Substitutions in a minibinder against a ChrR-like cupin protein

The target was a ChrR-like cupin domain-containing protein from Pseudomonadota, possibly one domain of the full protein: MTKYVMKNEREFKDDSAVGHAIPRAVLYDGMGFQTSVVRMYKGQDLGMHRHDSWVQVFVLSGRLHCSIEDRECGPGDYYCVEPGDEHREIGLEDNTDILLIKALPNIQYQVEPQPV

The starting binder had 70 residues: GLNLEGMTMPELRRLKRRLLRQKIAAEADFARLLVKKADDGSPSDRQVQAAERRARRLYDQLEAVQRAMQ

The predicted pose of the binder on its target:
């Protein structure tokens, strides 16, 4: 039976493994994927990066800019990043919470823009 | 059930792609229900568990296809 992480039980921990101090609260880990809530702040720039596995993002609150299609995303918006696709997110509001869904294993790379 | 007997490699590759797309969607559905349940309790435990079972089924089916392709 699935155990829930209730909203008041979310334990945000900084994830220094990704090169940025990004608060993250894990909600589920199993079946080869992990989902978490990630909290961004206004002006936070995640830099150009890519993953070696699928990543999905669903915006819960706040607003961010995503380099994919050069879009601003707010609550209810969703995007999916295929393995290897470079992308960059910039927080546009404090307390921008996203639901991050990662296929596992999932290694993230900080990168300079790749030549075309 | 999922019957892989007699499938050619091209058929297995097409099935793998289809299952992967379904799995990604099922994981998103389950993840969003988990959040909604935590926020306001509106999806029942049964609804969340059904989404979890579907994601598990797709995960297992994709594993089986990957094994058949080896």
């Amino acid at each position: 039976m699935t155990k829930y992480v209730m909203k008041n039980e979310r334990e945000f921990k900084d994830d220094s493994a990704v090169g940025h101090a990004i608060p993250r609260a894990v909600l589920y880990d199993g079946m080869g994927f992990q989902t978490s809530v990630v909290r961004m702040y206004k002006g936070q720039d995640l830099g150009m990066h890519r993953h070696d596995s699928w990543v999905q993002v669903f915006v819960l609150s706040g607003r961010l800019h995503c380099s994919i299609e050069d879009r601003e995303c707010g609550p209810g918006d969703y995007y999916c990043v295929e393995p290897g696709d470079e992308h960059r997110e910039i927080g546009l509001e404090d307390n921008t919470d996203i639901l991050l869904i990662k296929a596992l294993p999932n290694i993230q790379y900080q990168v300079e823009p790749q030549p075309v | 059930g999922l019957n892989l007997e007699g499938m050619t490699m091209p058929e297995l590759r097409r099935l793998k792609r289809r299952l992967l797309r379904q799995k990604i969607a099922a994981e998103a559905d389950f993840a969003r229900l988990l959040v909604k349940k935590a926020d306001d309790g509106s999806p029942s435990d049964r609804q969340v568990q059904a989404a979890e079972r579907r994601a598990r089924r797709l995960y297992d089916q994709l594993e089986a296809v990957q094994r058949a392709m080896q």

The site was a largely hydrophobic surface formed by target strand residues, including Tyr28, Phe33, Gln56, Phe58, Leu60, Leu99 and Ile101, and by loop residues such as Tyr4, Met31 and Trp54. The binder's first helix covered most of it, while the second, from Asp45 onward, met the target's N-terminal segment and Met31 loop. All structures and outcomes here came from a predictive model, so real binding may differ.

The first design was K23W+Q49R. Binder Lys23 had only grazed target Met31, and Gln49 had no lasting contact. The pair was predicted to improve binding and became the running best. Trp23 hydrogen-bonded to the target's Met31 backbone and lay against Gly32, Phe33 and Ala103, while Arg49 reached target Met1, Tyr4 and the Thr2 backbone. Either larger side chain may have helped by covering unused surface.

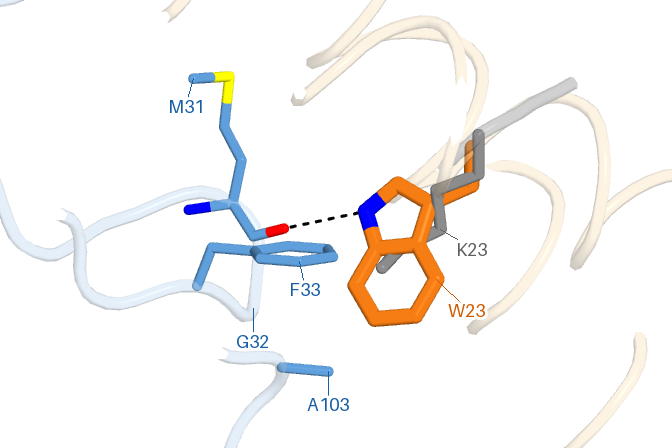
K23W beside target Met31, Gly32, Phe33 and Ala103, with the old side chain gray, the new one orange and target residues blue. Here and below, any dashes link polar atoms that lie close in one sampled model; the description keeps to bonds found in a majority of the models.

K37L+R56L replaced binder Lys37, which rested on target Tyr4, and Arg56, which rested on target Met31. Computed binding went down sharply, and the pair was dropped. The model could not place this binder reliably, leaving no contacts to explain the loss.

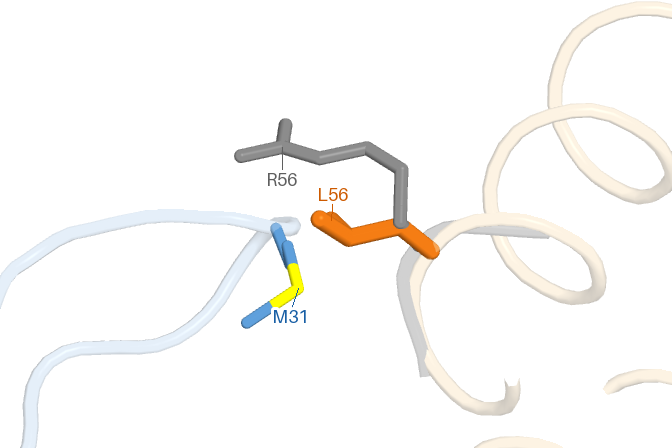
R56L near target Met31, with the variant laid onto the earlier design's pose.

E27Q+L34Y altered the first helix, where Glu27 hydrogen-bonded to target Tyr28 and touched Met31 and Phe33, and Leu34 lay against target Tyr4 and Tyr28. This design outperformed the running best in silico and replaced it. Gln27 bonded to target Gln56 and contacted Phe33 and Ile101. Tyr34 spread along the target's N-terminal segment and bonded to the backbone of Lys3, Val5 and Leu27. A ring with a hydroxyl plausibly suited that exposed backbone, though Gln27 could have contributed.

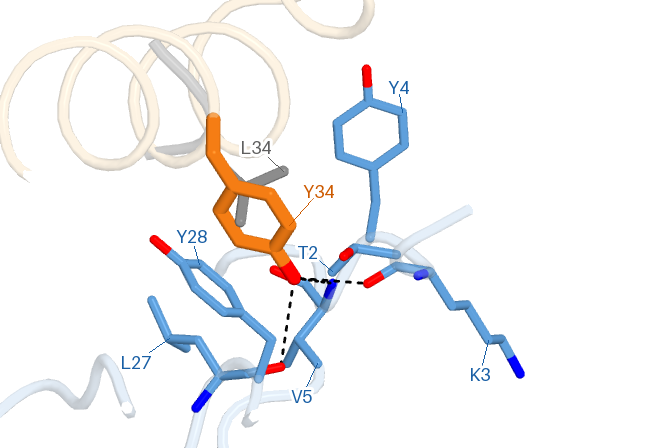
L34Y among target Thr2, Lys3, Tyr4, Val5, Leu27 and Tyr28.

Next came K16F+A55V. Binder Lys16 had hydrogen-bonded to the backbone of target Gln108, and Ala55, on the second helix, had touched target Phe33. The result was far inferior by the score and was set aside. Phe16 met target Ile107 and Gln108, and Val55 added target Met31, but the Gln108 bond disappeared and binder Trp23 left Phe33. These modest shifts did not explain so large a drop.

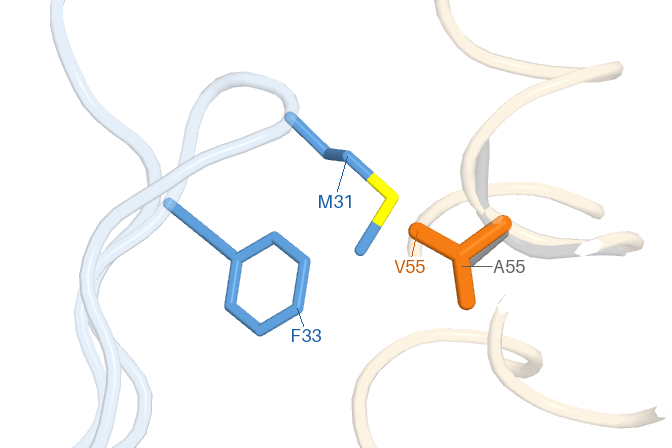
A55V with target Met31 and Phe33.

K16M+L20N+D45H changed binder Lys16, bonded to target Gln108; Leu20, against target Trp54 and Tyr109; and Asp45, bonded to target Tyr4. The trio was predicted to destabilize the complex severely and was discarded. Met16 found no stable partner and Asn20 kept only Tyr109, although His45 still bonded to Tyr4. Putting a polar amide against aromatic rings may have been part of the cost.

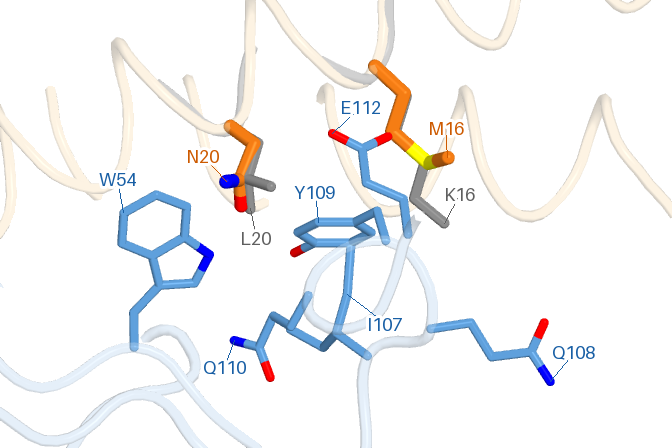
L20N and K16M near target Trp54, Ile107, Gln108 and Tyr109.

In A31V+D45L+E63L, the outgoing Ala31 sat on target Ile101, Asp45 bonded to target Tyr4, and Glu63 brushed target Ile107. It underperformed badly in silico and was not kept. Val31 added target Phe33, Thr35 and Leu99, but binder Val35 lost target Leu60. Leu45 touched Tyr4 without the bond, and Leu63 had no regular partner. Crowding at position 31 or the missing bond could have been responsible.

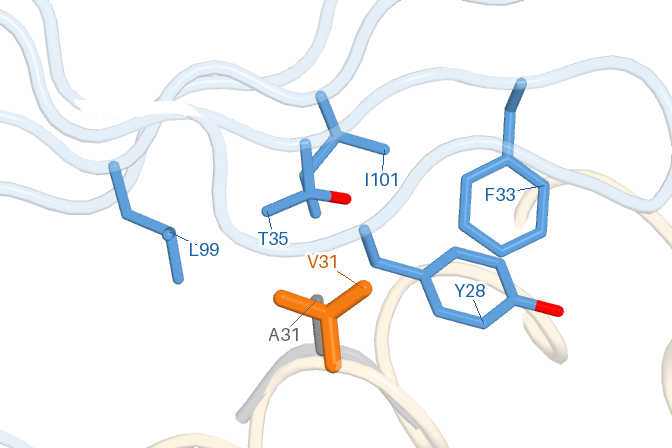
A31V among target Tyr28, Phe33, Thr35, Leu99 and Ile101.

A28W+D45I replaced binder Ala28, which touched target Phe58, along with the aspartate bonded to target Tyr4. Computed binding fell steeply, so the running best stood. Trp28 contacted target Phe58, Tyr78 and Ile101, while binder Arg32 lost Phe58 and Ile45 met Tyr4 without a hydrogen bond. The bulky indole may have gained its contacts at a neighbor's expense.

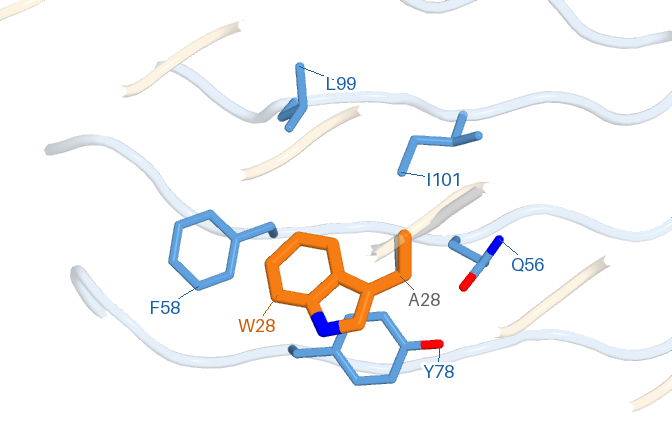
A28W with target Gln56, Phe58, Tyr78, Leu99 and Ile101.

Before Q27A+R56Y, binder Gln27 bonded to target Gln56 and touched Phe33 and Ile101, and Arg56 leaned on target Met31. Computed binding was essentially unchanged, and the running best stayed. Ala27 retained only Phe33, and Tyr56 still covered Met31. The glutamine's bond therefore seemed dispensable, unless the tyrosine compensated for it.

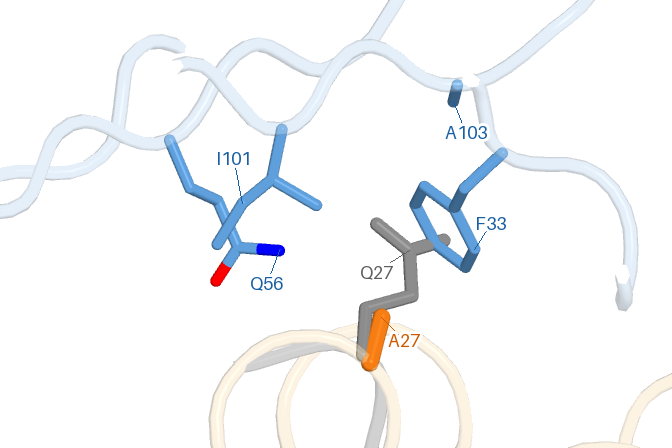
Q27A beside target Phe33, Gln56, Ile101 and Ala103.

R32L+Y34L exchanged binder Arg32, lying on target Phe58, and Tyr34, bonded to the target backbone at Lys3, Val5 and Leu27. It was predicted to impair binding and was dropped. Leu32 only skimmed target Leu99, and Leu34 kept just target Tyr4 and Tyr28. Losing the backbone bonds, the Phe58 contact or both was the likely cause.

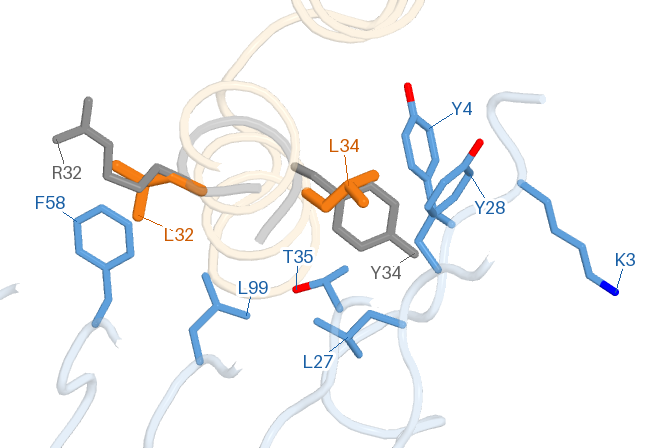
Y34L and R32L with target Lys3, Tyr4, Leu27, Tyr28, Phe58 and Leu99.

K16I+V35L involved the lysine bonded to target Gln108 and binder Val35, seated against target Leu60 and Leu99. By the score it was greatly inferior, and it went no further. Ile16 made no consistent contact. Leu35 kept the valine's partners, but binder Glu52 and Tyr59 lost hydrogen bonds to the target, perhaps because the longer side chain shifted the helices.

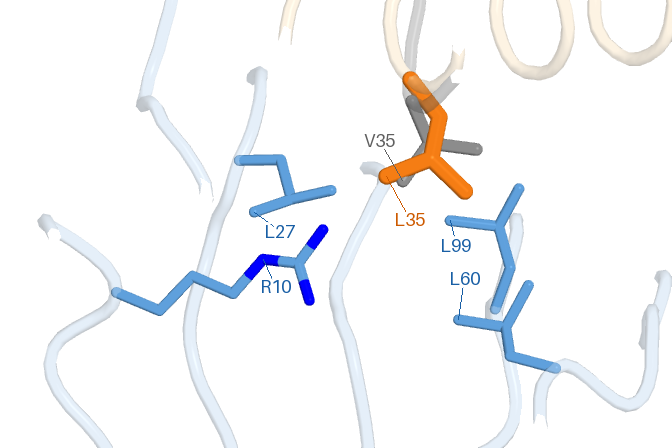
V35L near target Arg10, Leu27, Leu60 and Leu99.

R49Y+L62R altered the second helix, where Arg49 engaged target Met1, Thr2 and Tyr4, and Leu62 touched target Ile107. This pair was predicted to destabilize the complex strongly and was rejected. Tyr49 hardly reached Tyr4, and Arg62 had no settled contact. Loosening both ends of the helix's footprint probably added up.

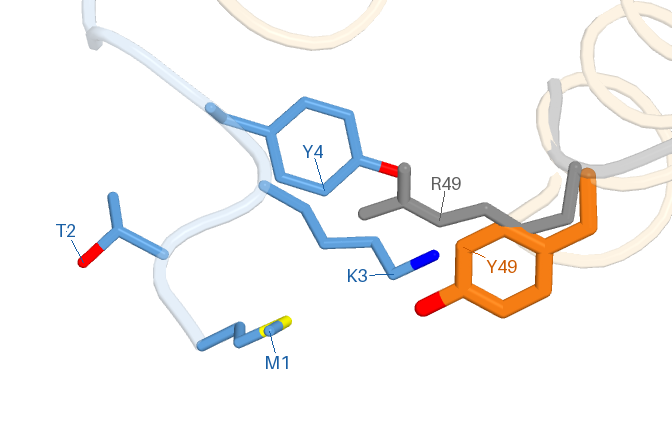
R49Y beside target Met1, Thr2, Lys3 and Tyr4.

I24Q+R49Q+L62A changed those same two residues plus binder Ile24, which lay against target Trp54 and Gln56 and had a backbone hydrogen bond with the latter. It underperformed by a wide margin in silico and was discarded. No reliable placement emerged, so the loss of hydrophobic surface and of arginine's reach was only a possible explanation.

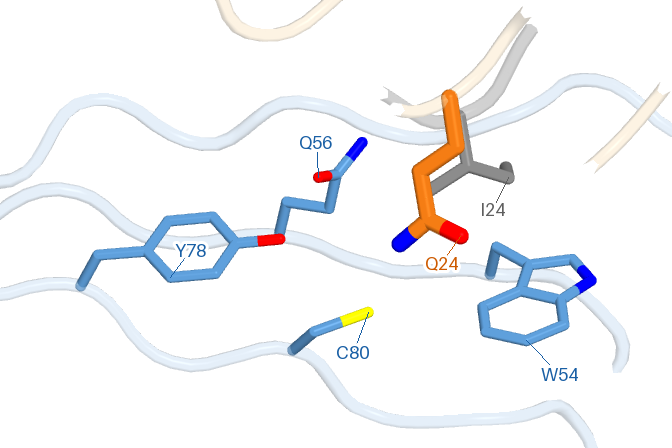
I24Q near target Trp54, Gln56, Tyr78 and Cys80, with the variant laid onto the earlier design's pose.

Q27V+Y34W replaced the glutamine bonded to target Gln56 and the tyrosine bonded to target Lys3, Val5 and Leu27. Computed binding went down, and neither substitution was kept. Val27 touched only target Phe33, while Trp34 preserved most of the packing but none of the backbone bonds. Since alanine had been tolerated at position 27, the missing hydroxyl seemed the likelier cause.

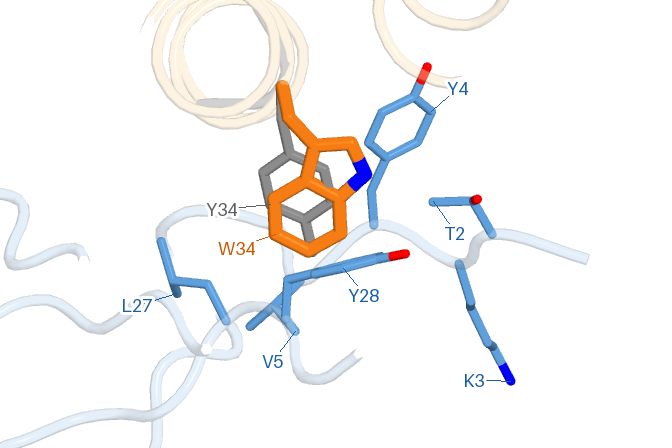
Y34W among target Thr2, Lys3, Tyr4, Val5, Leu27 and Tyr28.

In K16F+R32I+A55V, the outgoing residues contacted target Gln108, Phe58 and Phe33, respectively. The combination was predicted to stabilize the complex and became the running best. Phe16 lay on target Ile107, Val55 on target Met31 and Phe33, and both Ile32 and binder Lys36 on target Phe58. K16F+A55V had fared very poorly from the same parent, so R32I made the difference in this background. A compact hydrophobe may have suited Phe58 better than a charged arginine, though the contacts hardly explained the size of the reversal.

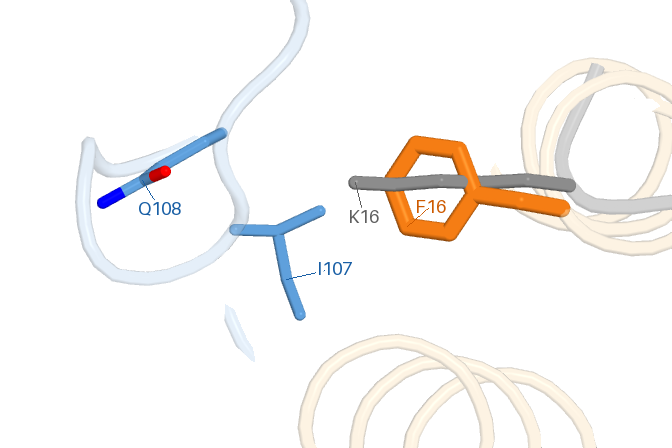
K16F with target Ile107 and Gln108.

L20M+V35E changed binder Leu20, now touching only target Tyr109, and Val35, against target Leu60 and Leu99. It was inferior by the score and was set aside. Met20 added target Trp54, and Glu35 formed a salt bridge with target Arg10 while lying among Leu27, Leu60 and Leu99. Placing a charge among leucines probably cost more than the bridge returned.

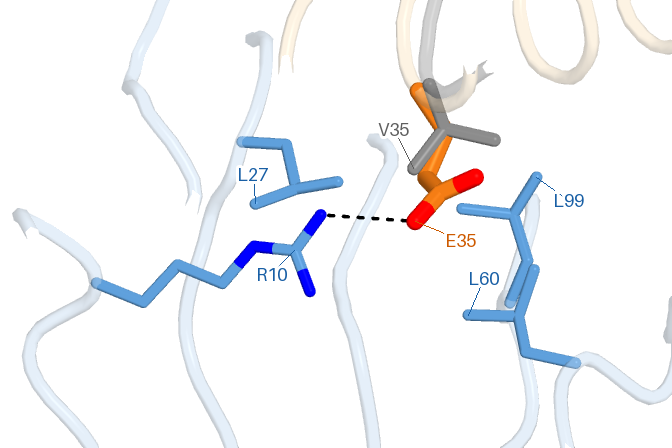
V35E with target Arg10, Leu27, Leu60 and Leu99.

I24T+D45Q swapped the isoleucine on target Trp54 and Gln56 and the aspartate bonded to target Tyr4. The pair was predicted to impair binding, leaving the running best in place. Both new residues kept those contacts, but binder Arg49 lost its hold on the target's N-terminus. That indirect loss, or threonine's smaller hydrophobic surface, may have mattered.

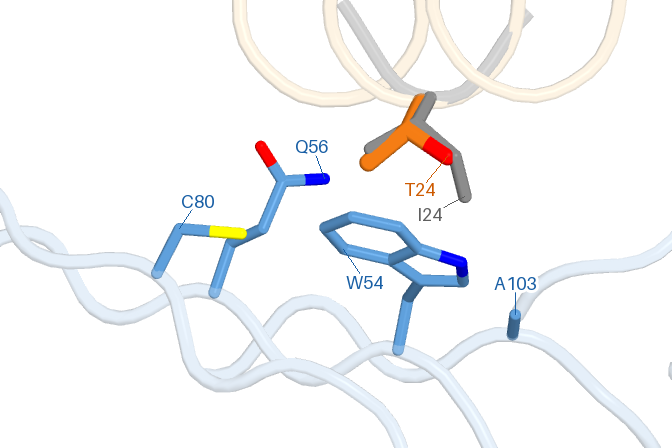
I24T beside target Trp54, Gln56, Cys80 and Ala103.

Before F16L+Y34L+E52Q, binder Phe16 touched target Ile107, Tyr34 bonded to target Lys3 and Val5, and Glu52 engaged target Met1, Thr2 and Met31. The design underperformed in silico and was dropped. Leu16 moved to target Val111, Leu34 made no backbone bonds, and Gln52 lost Met1 and the Thr2 backbone bond. A looser fit to the target's N-terminal segment was a plausible reason.

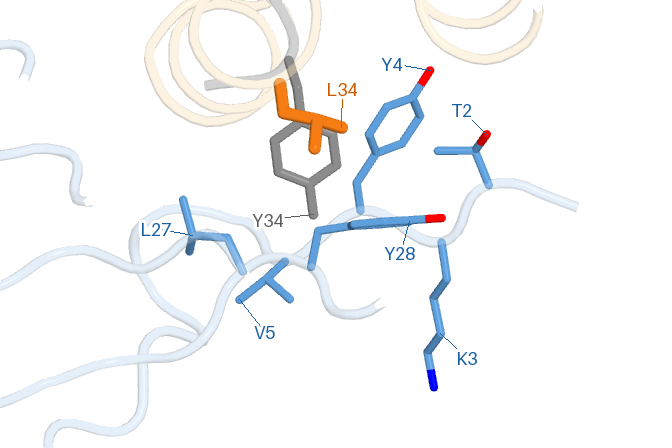
Y34L among target Thr2, Lys3, Tyr4, Val5, Leu27 and Tyr28.

A28T+Q66L replaced binder Ala28, in glancing contact with target Gln56, Tyr78 and Ile101, and Gln66, which touched target Ile107 and bonded to the Asn106 and Gln108 backbone. Computed binding went far down, and the pair was not kept. Thr28 bonded to Gln56 and touched Tyr78, but Leu66 met only target Gln110, and binder Tyr59 lost its Asn106 bond. The lost loop bonds or added bulk at position 28 could have accounted for it.

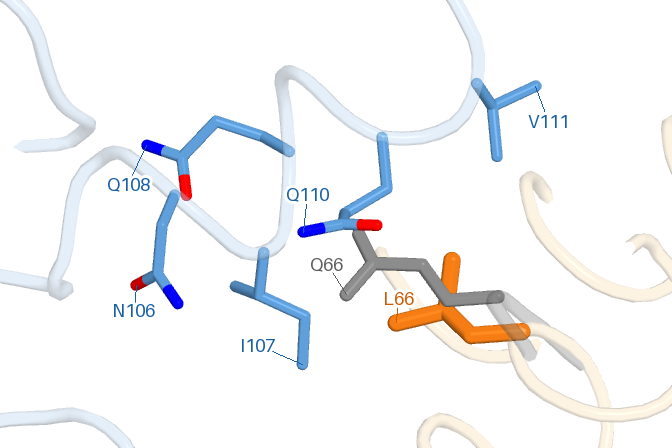
Q66L near target Asn106, Ile107, Gln108, Gln110 and Val111.

The best design overall carried K16F+K23W+E27Q+R32I+L34Y+Q49R+A55V. It was far superior to the start by the score, with a confidently predicted interface. Its sequence was: GLNLEGMTMPELRRLFRRLLRQWIAAQADFAILYVKKADDGSPSDRQVRAAERRVRRLYDQLEAVQRAMQ

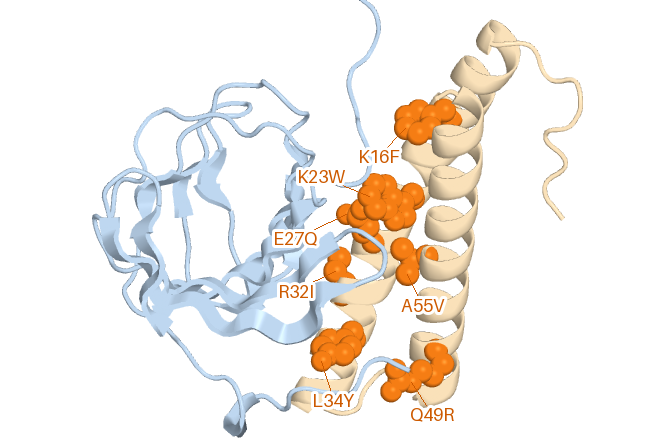
The final complex, with the target pale blue, the binder pale orange and side chains that differ from the start as orange spheres.

For this target, the predictions favored a hydrophobic first helix with hydrogen bonds to exposed target backbone, although substitutions always came in groups, so individual preferences remained inferences. On the binder, that meant tyrosine at 34 for the target's N-terminal segment, tryptophan at 23 for the Met31 loop, and isoleucine at 32 for Phe58, with phenylalanine at 16 and valine at 55 favored only alongside that isoleucine. It also meant aliphatic side chains at 20, 24 and 35 and small ones at 28 and 31. Around this core, the predictions favored keeping binder Lys37, Asp45, Arg49 and Glu52 near the target's N-terminus, and binder Tyr59 and Gln66 at the target's Asn106 loop. Positions 27 and 56 appeared to allow some variation. The changes to avoid were extra bulk against the target's strands, polar or charged groups on its hydrophobic patches, and hydrophobic replacements at 34, 45, 49 or 66 that gave up hydrogen bonds.